Minibinder variants against a Nitrospirota PilZ domain-containing protein

The target was a PilZ domain-containing protein from Nitrospirota.

Target sequence: MENSPDKRKSTRLEGVTLPVEYALSNQHFQRARAMGIGEAGFMLLLEEALSMGTPVQVKLYLPKTLFPFSNWQTIPLEAQVVRVDSQTDPDGCYRHGLLITKIADQDGLTLKRYVHLSHWMKEKIQS

Starting binder sequence: MTFEEFLKKNIKDEKLQKRFLKVFNVAKELVLLEYGKSPDSVTMEDFIEQLRKMVKAVKAGRVPEGGLGQFVLEVLSVEDLEKVVKAAQ

The predicted pose of the binder on its target:
């Protein structure tokens, strides 16, 4: 039961916040943070709320390796806002659930590998 | 001498020994997963050197984000890391 295919495909990396850059239509990229990172989506943390359905261009920054102080690699993708929390978090940010709508195949494999290896590593160290 | 034997000789707290051993075993397996190299290619000396570099970096104000560095610091303090580094001379 713990190893169901649905659990593996919906794995979200808890407790990790990574840098991103995002851009709305006709806007420049801006810095932000992402959390709850999974192979199909993540949460974007912004001081202002976006509307449901808003398309977002994203540059997600992942460590190139899982060893300490790795350089960053960039995962460009397109996403859509599919959930917005009605209240800000304690840091004054709205949490936006983003669903990835476009990602190059190689970048998708890189993201999937990062999420699964990080989750495995965290469970081995912290269990 | 294995890393486990090193820990038993130099670290009195058995819970701390277990945490270090978990981290060491993950690092060995991560070398296989990331680089395709045998886990046995990670020696105790190399691992302790990486701990020393991590302590130096954190004391200089670098905070690891994601990956092994973040997860290690969630279970081992800088002071804990220094105990192993110091014991190895």
């Amino acid at each position: 039961m713990e190893n169901s295919p649905d659990k593996r495909k919906s794995t979200r990396l808890e407790g990790v916040t990574l840098p991103v850059e995002y851009a709305l239509s006709n806007q420049h990229f801006q810095r932000a943070r992402a959390m709850g990172i999974g192979e199909a989506g993540f949460m974007l943390l912004l001081e202002e709320a976006l509307s449901m359905g808003t398309p977002v261009q994203v540059k997600l920054y992942l460590p190139k390796t899982l060893f300490p102080f790795s350089n960053w690699q960039t995962i460009p993708l397109e996403a859509q806002v599919v959930r917005v929390d009605s209240q800000t978090d304690p840091d004054g940010c709205y949490r936006h659930g983003l669903l990835i709508t476009k990602i190059a195949d190689q970048d998708g494999l890189t993201l999937k590998r990062y999420v699964h290896l990080s989750h495995w590593m965290k469970e081995k160290i912290q269990s | 001498m294995t890393f486990e034997e090193f820990l038993k000789k130099n670290i009195k707290d058995e819970k701390l020994q277990k945490r270090f051993l978990k981290v060491f075993n993950v690092a060995k397996e991560l070398v296989l997963l990331e680089y395709g190299k045998s886990p046995d290619s990670v020696t105790m000396e190399d691992f302790i050197e990486q701990l020393r570099k991590m302590v130096k970096a954190v004391k200089a104000g670098r905070v690891p984000e994601g990956g092994l560095g973040q997860f290690v610091l969630e279970v081992l303090s800088v002071e804990d890391l220094e105990k192993v580094v110091k014991a190895a001379q």

All structures and effects described here came from a prediction model, and real binding may differ.

The first variant was L30->F, in binder helix 2, where the leucine lay against the target's L66 and F67. Predicted affinity was lower, and the starting design remained the incumbent. The phenylalanine kept L66 and reached M121 but left F67, as did the binder's V31 and Y35, while its Q50 and M54 moved onto that residue. The larger, rigid ring probably disturbed the fit around the target's loop.

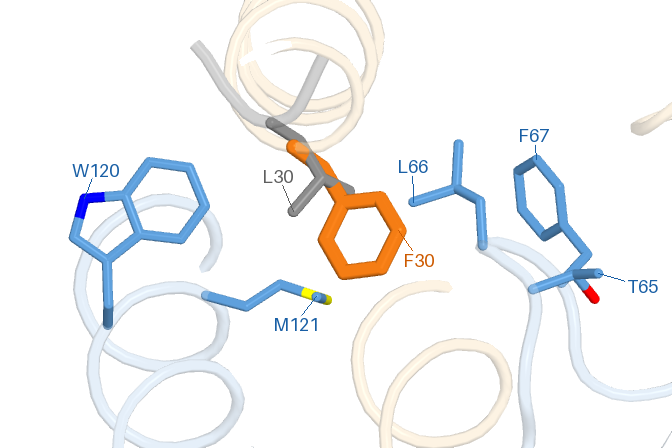
Binder mutation L30->F near target L66, F67 and M121, with the old side chain in gray, the new one in orange and target residues in blue. Dashes in these pictures mark polar contacts in a single prediction; the description keeps to bonds found in a majority of the models.

K22->D replaced a helix 2 lysine that hydrogen-bonded to the backbone of the target's S127. The modelled interaction got much weaker. Aspartate lost that bond and only grazed the target's I125. Being short and negatively charged, it presumably could not stand in for a long hydrogen-bond donor at the end of the target chain.

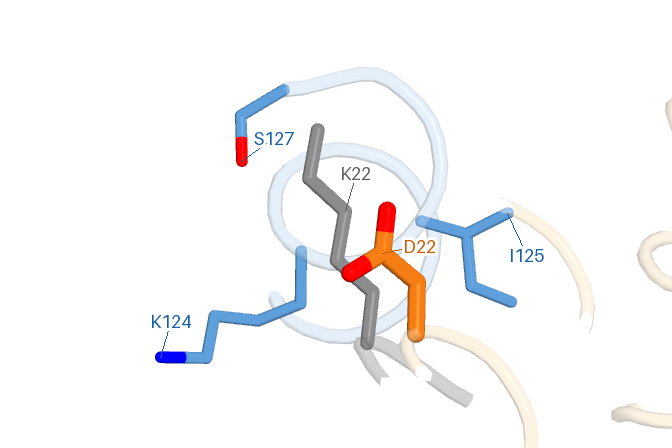
Binder mutation K22->D beside target K124, I125 and S127.

V42->L + G67->T combined a binder loop mutation with one in helix 4. The valine had no stable contact with the target, and the glycine only brushed its L66, Y114 and M121. The predicted effect was positive, and this variant became the incumbent. L42 also made no lasting contact, whereas T67 settled against the target's P63, L66 and F67. A small side chain may have filled space that glycine left empty, although this variant could not separate the two mutations.

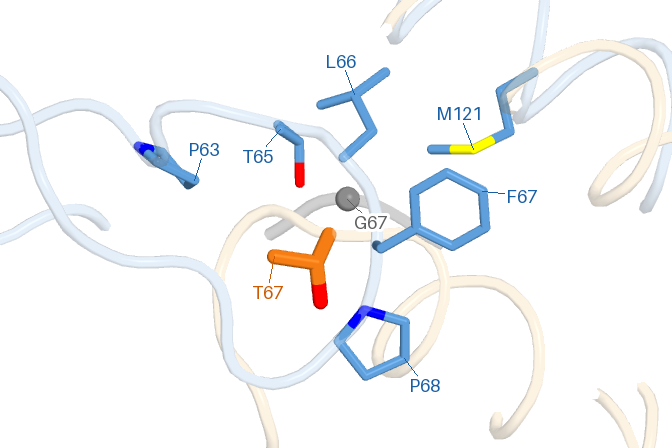
Binder mutation G67->T among target P63, L66, F67 and M121.

L68->F changed a helix 4 leucine that rested on the target's M121 and I125 and shared a backbone hydrogen bond with its L66. Predicted affinity rose, and the mutation was carried forward. The backbone bond disappeared, but the ring kept M121 and I125 and added F67. Nearby, binder E34 traded a salt bridge to target R113 for a hydrogen bond to the backbone of F67. Phenylalanine seemed well sized to bridge the hydrophobic faces of the target's loop and helix.

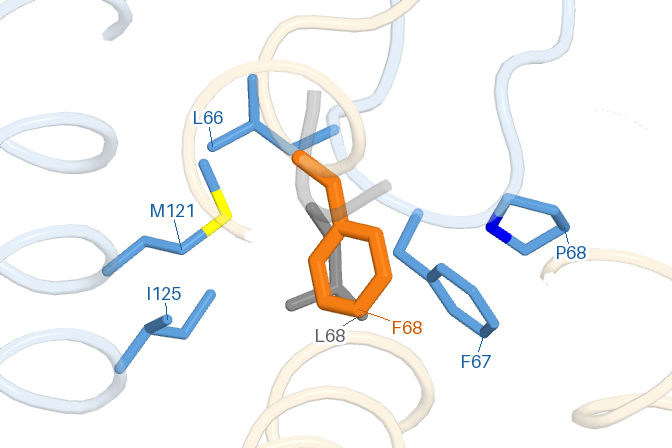
Binder mutation L68->F with target F67, M121 and I125.

In Q17->R, the original helix 2 glutamine had no persistent contact with the target. The predicted effect was negative, so the incumbent stayed. Arginine found no partner either and the rest of the interface was unchanged, so the contacts did not explain the result.

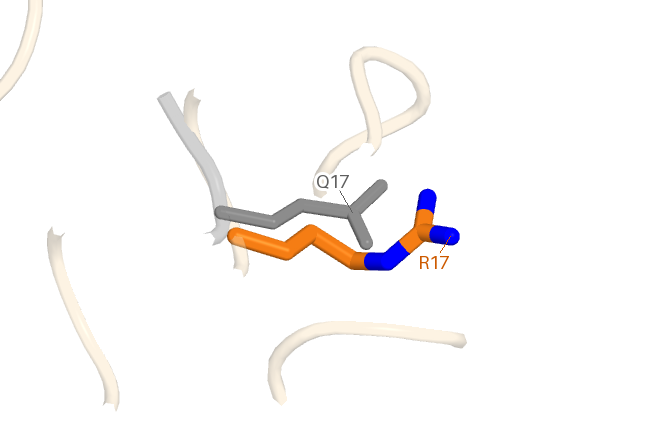
Binder mutation Q17->R, with no target residue close enough to be drawn.

L42->V restored the starting residue in a binder loop, where the incumbent's leucine by now packed against the target's F67. This made the modelled interaction weaker, and leucine was retained. Valine scarcely reached F67, and binder T67 lost its contact with target V16 and its hydrogen bond to Y114. The extra length of leucine appeared to help enclose F67, at least with F68 present in the binder.

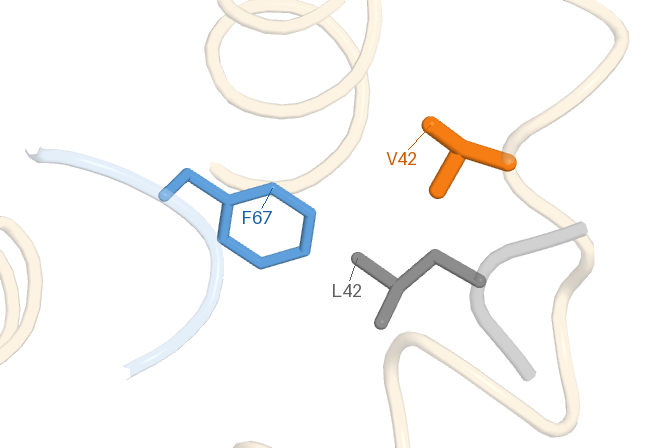
Binder mutation L42->V next to target F67.

Y35->P + F68->W altered binder helices 2 and 4 together. The tyrosine had hydrogen-bonded to the target's T65 and lain against T65 and P68, while the phenylalanine touched F67, M121 and I125. Predicted affinity was far lower. Proline made no stable contact, tryptophan kept F67 and M121 but lost I125, and binder E34 lost its bond to the backbone of target L66. Proline may have distorted the helix end, or tryptophan may have been too bulky, and the blame could not be divided between them.

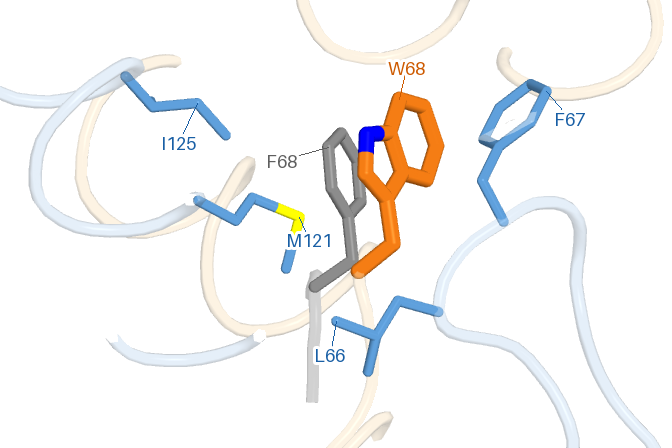
Binder mutation F68->W near target L66, F67, M121 and I125.

E29->M replaced a helix 2 glutamate that leaned on the target's W120. The modelled interaction got weaker. Methionine leaned on the same ring and nothing else changed, leaving no clear explanation in the contacts. One possibility was that the negative charge suited a target helix bearing several basic residues.

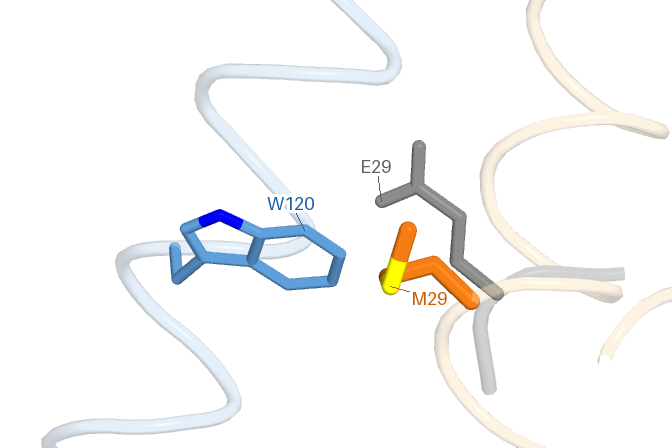
Binder mutation E29->M against target W120.

With E34->H, the residue replaced was a helix 2 glutamate that touched the target's T65, L66 and L117 and hydrogen-bonded to the backbone of L66 and F67. The predicted effect was negative. Histidine still touched L66 and L117 but bonded to the backbone of K64 instead. The binder shifted on the target, and its A27 and L30 came away from F67. A carboxylate can accept hydrogen bonds from neighbouring backbone amides at once, which probably held the loop in a way histidine could not.

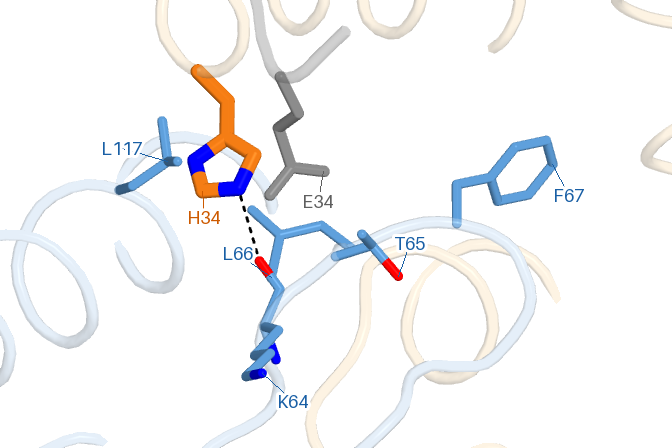
Binder mutation E34->H beside target K64, T65, L66, F67 and L117.

E65->L changed a glutamate in the binder loop before helix 4, where it lay against the target's F69. Predicted affinity was higher, making this the new incumbent. Leucine itself made only a glancing contact with target W72, but binder P64 now met W72, T67 met L66 and F71 met Q126, while V75 left I125. The benefit may therefore have been indirect, with removal of a charge near aromatic residues letting the loop and helix seat differently.

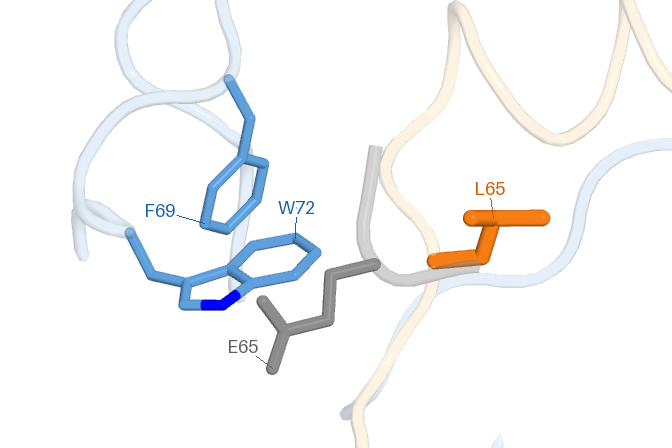
Binder mutation E65->L near target F69 and W72.

G66->S added a side chain in the same binder loop, where glycine had just skimmed the target's F69 and W72. The modelled interaction became weaker, and glycine stayed. Serine packed against F69, but binder F71 lost its contact with target Q126. The turn into helix 4 may have needed the backbone freedom of glycine more than an added contact.

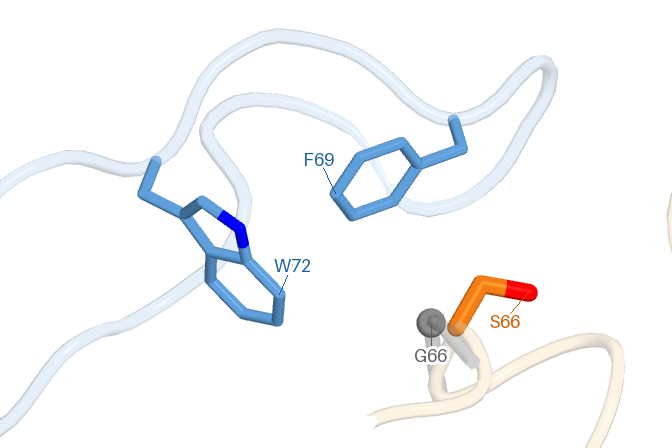
Binder mutation G66->S near target F69 and W72.

P64->F + E74->H replaced a loop proline resting on the target's W72 and a helix 4 glutamate touching its Q126. Together they lowered predicted affinity. F64 spread across the target's T17, L18, P19, R33 and W72, and H74 lay against G15 instead of Q126. Meanwhile, binder E34 lost its bond to the backbone of F67, and binder Y35 moved from P68 to F67. The new peripheral contacts possibly came at the expense of the central ones, though neither mutation was tested alone.

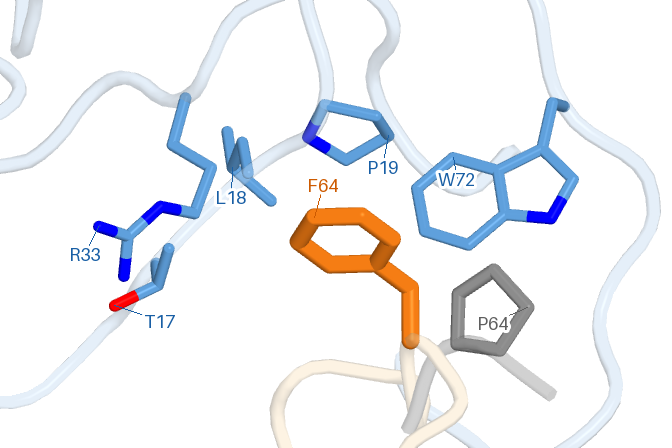
Binder mutation P64->F among target T17, L18, P19, R33 and W72.

L42->T returned to the binder loop leucine that packed against the target's F67. The predicted effect was strongly negative. Threonine made no lasting contact, and binder F47 and E34 also lost their hold on F67. Like valine, threonine was probably too short, and its hydroxyl would suit a hydrophobic pocket even less, consistent with the larger drop.

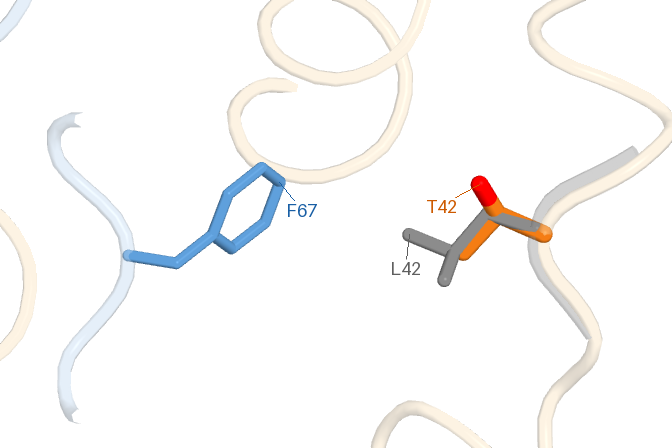
Binder mutation L42->T next to target F67.

K22->E + Y35->M changed both ends of the contact face of helix 2. The lysine had touched the target's I125 and bonded to the backbone of S127, and the tyrosine had bonded to T65 and packed against T65 and P68. Predicted affinity fell sharply. The model could not place this binder reliably, so no new contacts could be read. Both side chains lost their hydrogen-bond donors, and the result echoed earlier variants at these positions, but neither mutation could be singled out.

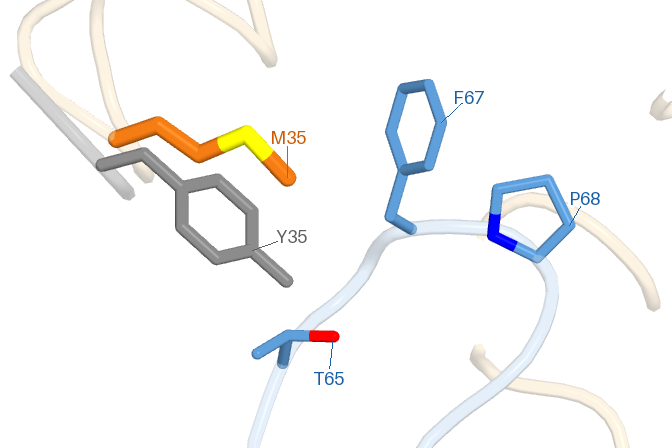
Binder mutation Y35->M near target T65, F67 and P68.

L33->H replaced a helix 2 leucine that lay on the target's W120 and hydrogen-bonded through its backbone to R113. The modelled interaction got much weaker. Histidine touched L117 and W120, but the R113 bond was gone, as was the bond from binder E34 to the backbone of target F67. A polar ring was probably a poor match for this hydrophobic patch and may have displaced its neighbour.

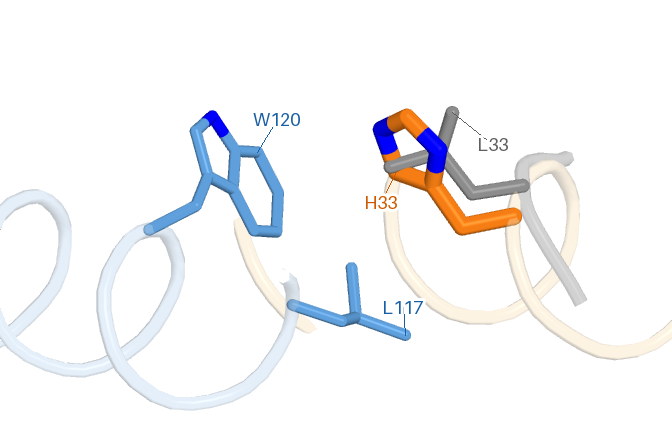
Binder mutation L33->H against target L117 and W120.

V26->R + V31->Y enlarged two helix 2 valines, the first nestled against the target's W120, K124 and I125 and the second against its F67. Predicted affinity was far lower, and the incumbent was kept. No trustworthy arrangement of the complex emerged. Either larger side chain could have crowded the interface, and arginine would also have brought a positive charge close to target K124, but their separate effects remained unknown.

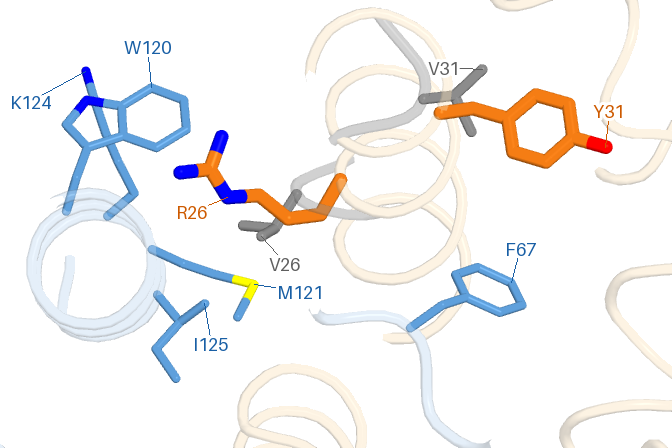
Binder mutations V26->R + V31->Y with target F67, W120, M121, K124 and I125.

The best design overall carried V42->L + E65->L + G67->T + L68->F. Its predicted affinity was much higher than that of the starting design, and its interface was modelled with confidence.

Final binder sequence: MTFEEFLKKNIKDEKLQKRFLKVFNVAKELVLLEYGKSPDSLTMEDFIEQLRKMVKAVKAGRVPLGTFGQFVLEVLSVEDLEKVVKAAQ

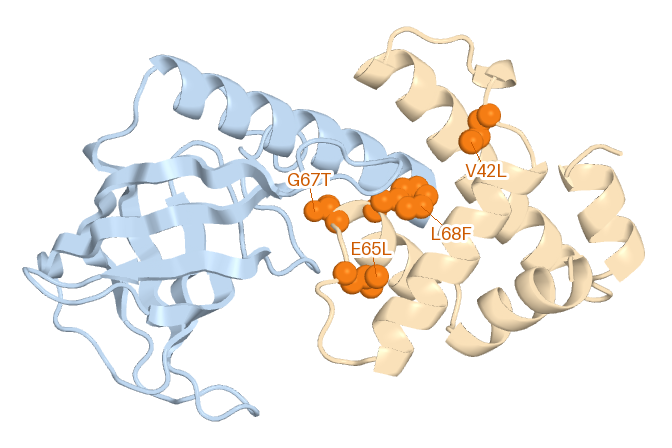
The whole final complex, with the target in pale blue, the binder in pale orange and the side chains that differ from the start as orange spheres.

Overall, the predictions favored a binder that enclosed the target's F67 and covered the neighbouring helix face of L117, W120, M121 and I125. Binder A27, L30, V31, L42, F47, Q50 and F68 surrounded F67, while V26, L30, L33, F68 and F71 covered the helix. Fit mattered more than bulk: leucine was preferred at binder positions 30, 33 and 42, and phenylalanine at 68. The best design also kept compact valines at 26 and 31 and carried threonine at 67, which bonded to target Y114.

Around that core, the predictions favored polar anchors on the binder: glutamate at 34 for the backbone of target L66 and F67, lysine at 22 for the backbone of S127 and, on less direct evidence, tyrosine at 35 for T65. They also favored keeping the binder's Q17, E29 and G66, and leucine over glutamate at 65. The changes to avoid were acidic residues at 22, short or polar ones at 42, rings at 30, 33 or 34, and added peripheral contacts that loosened the hold on the target's loop.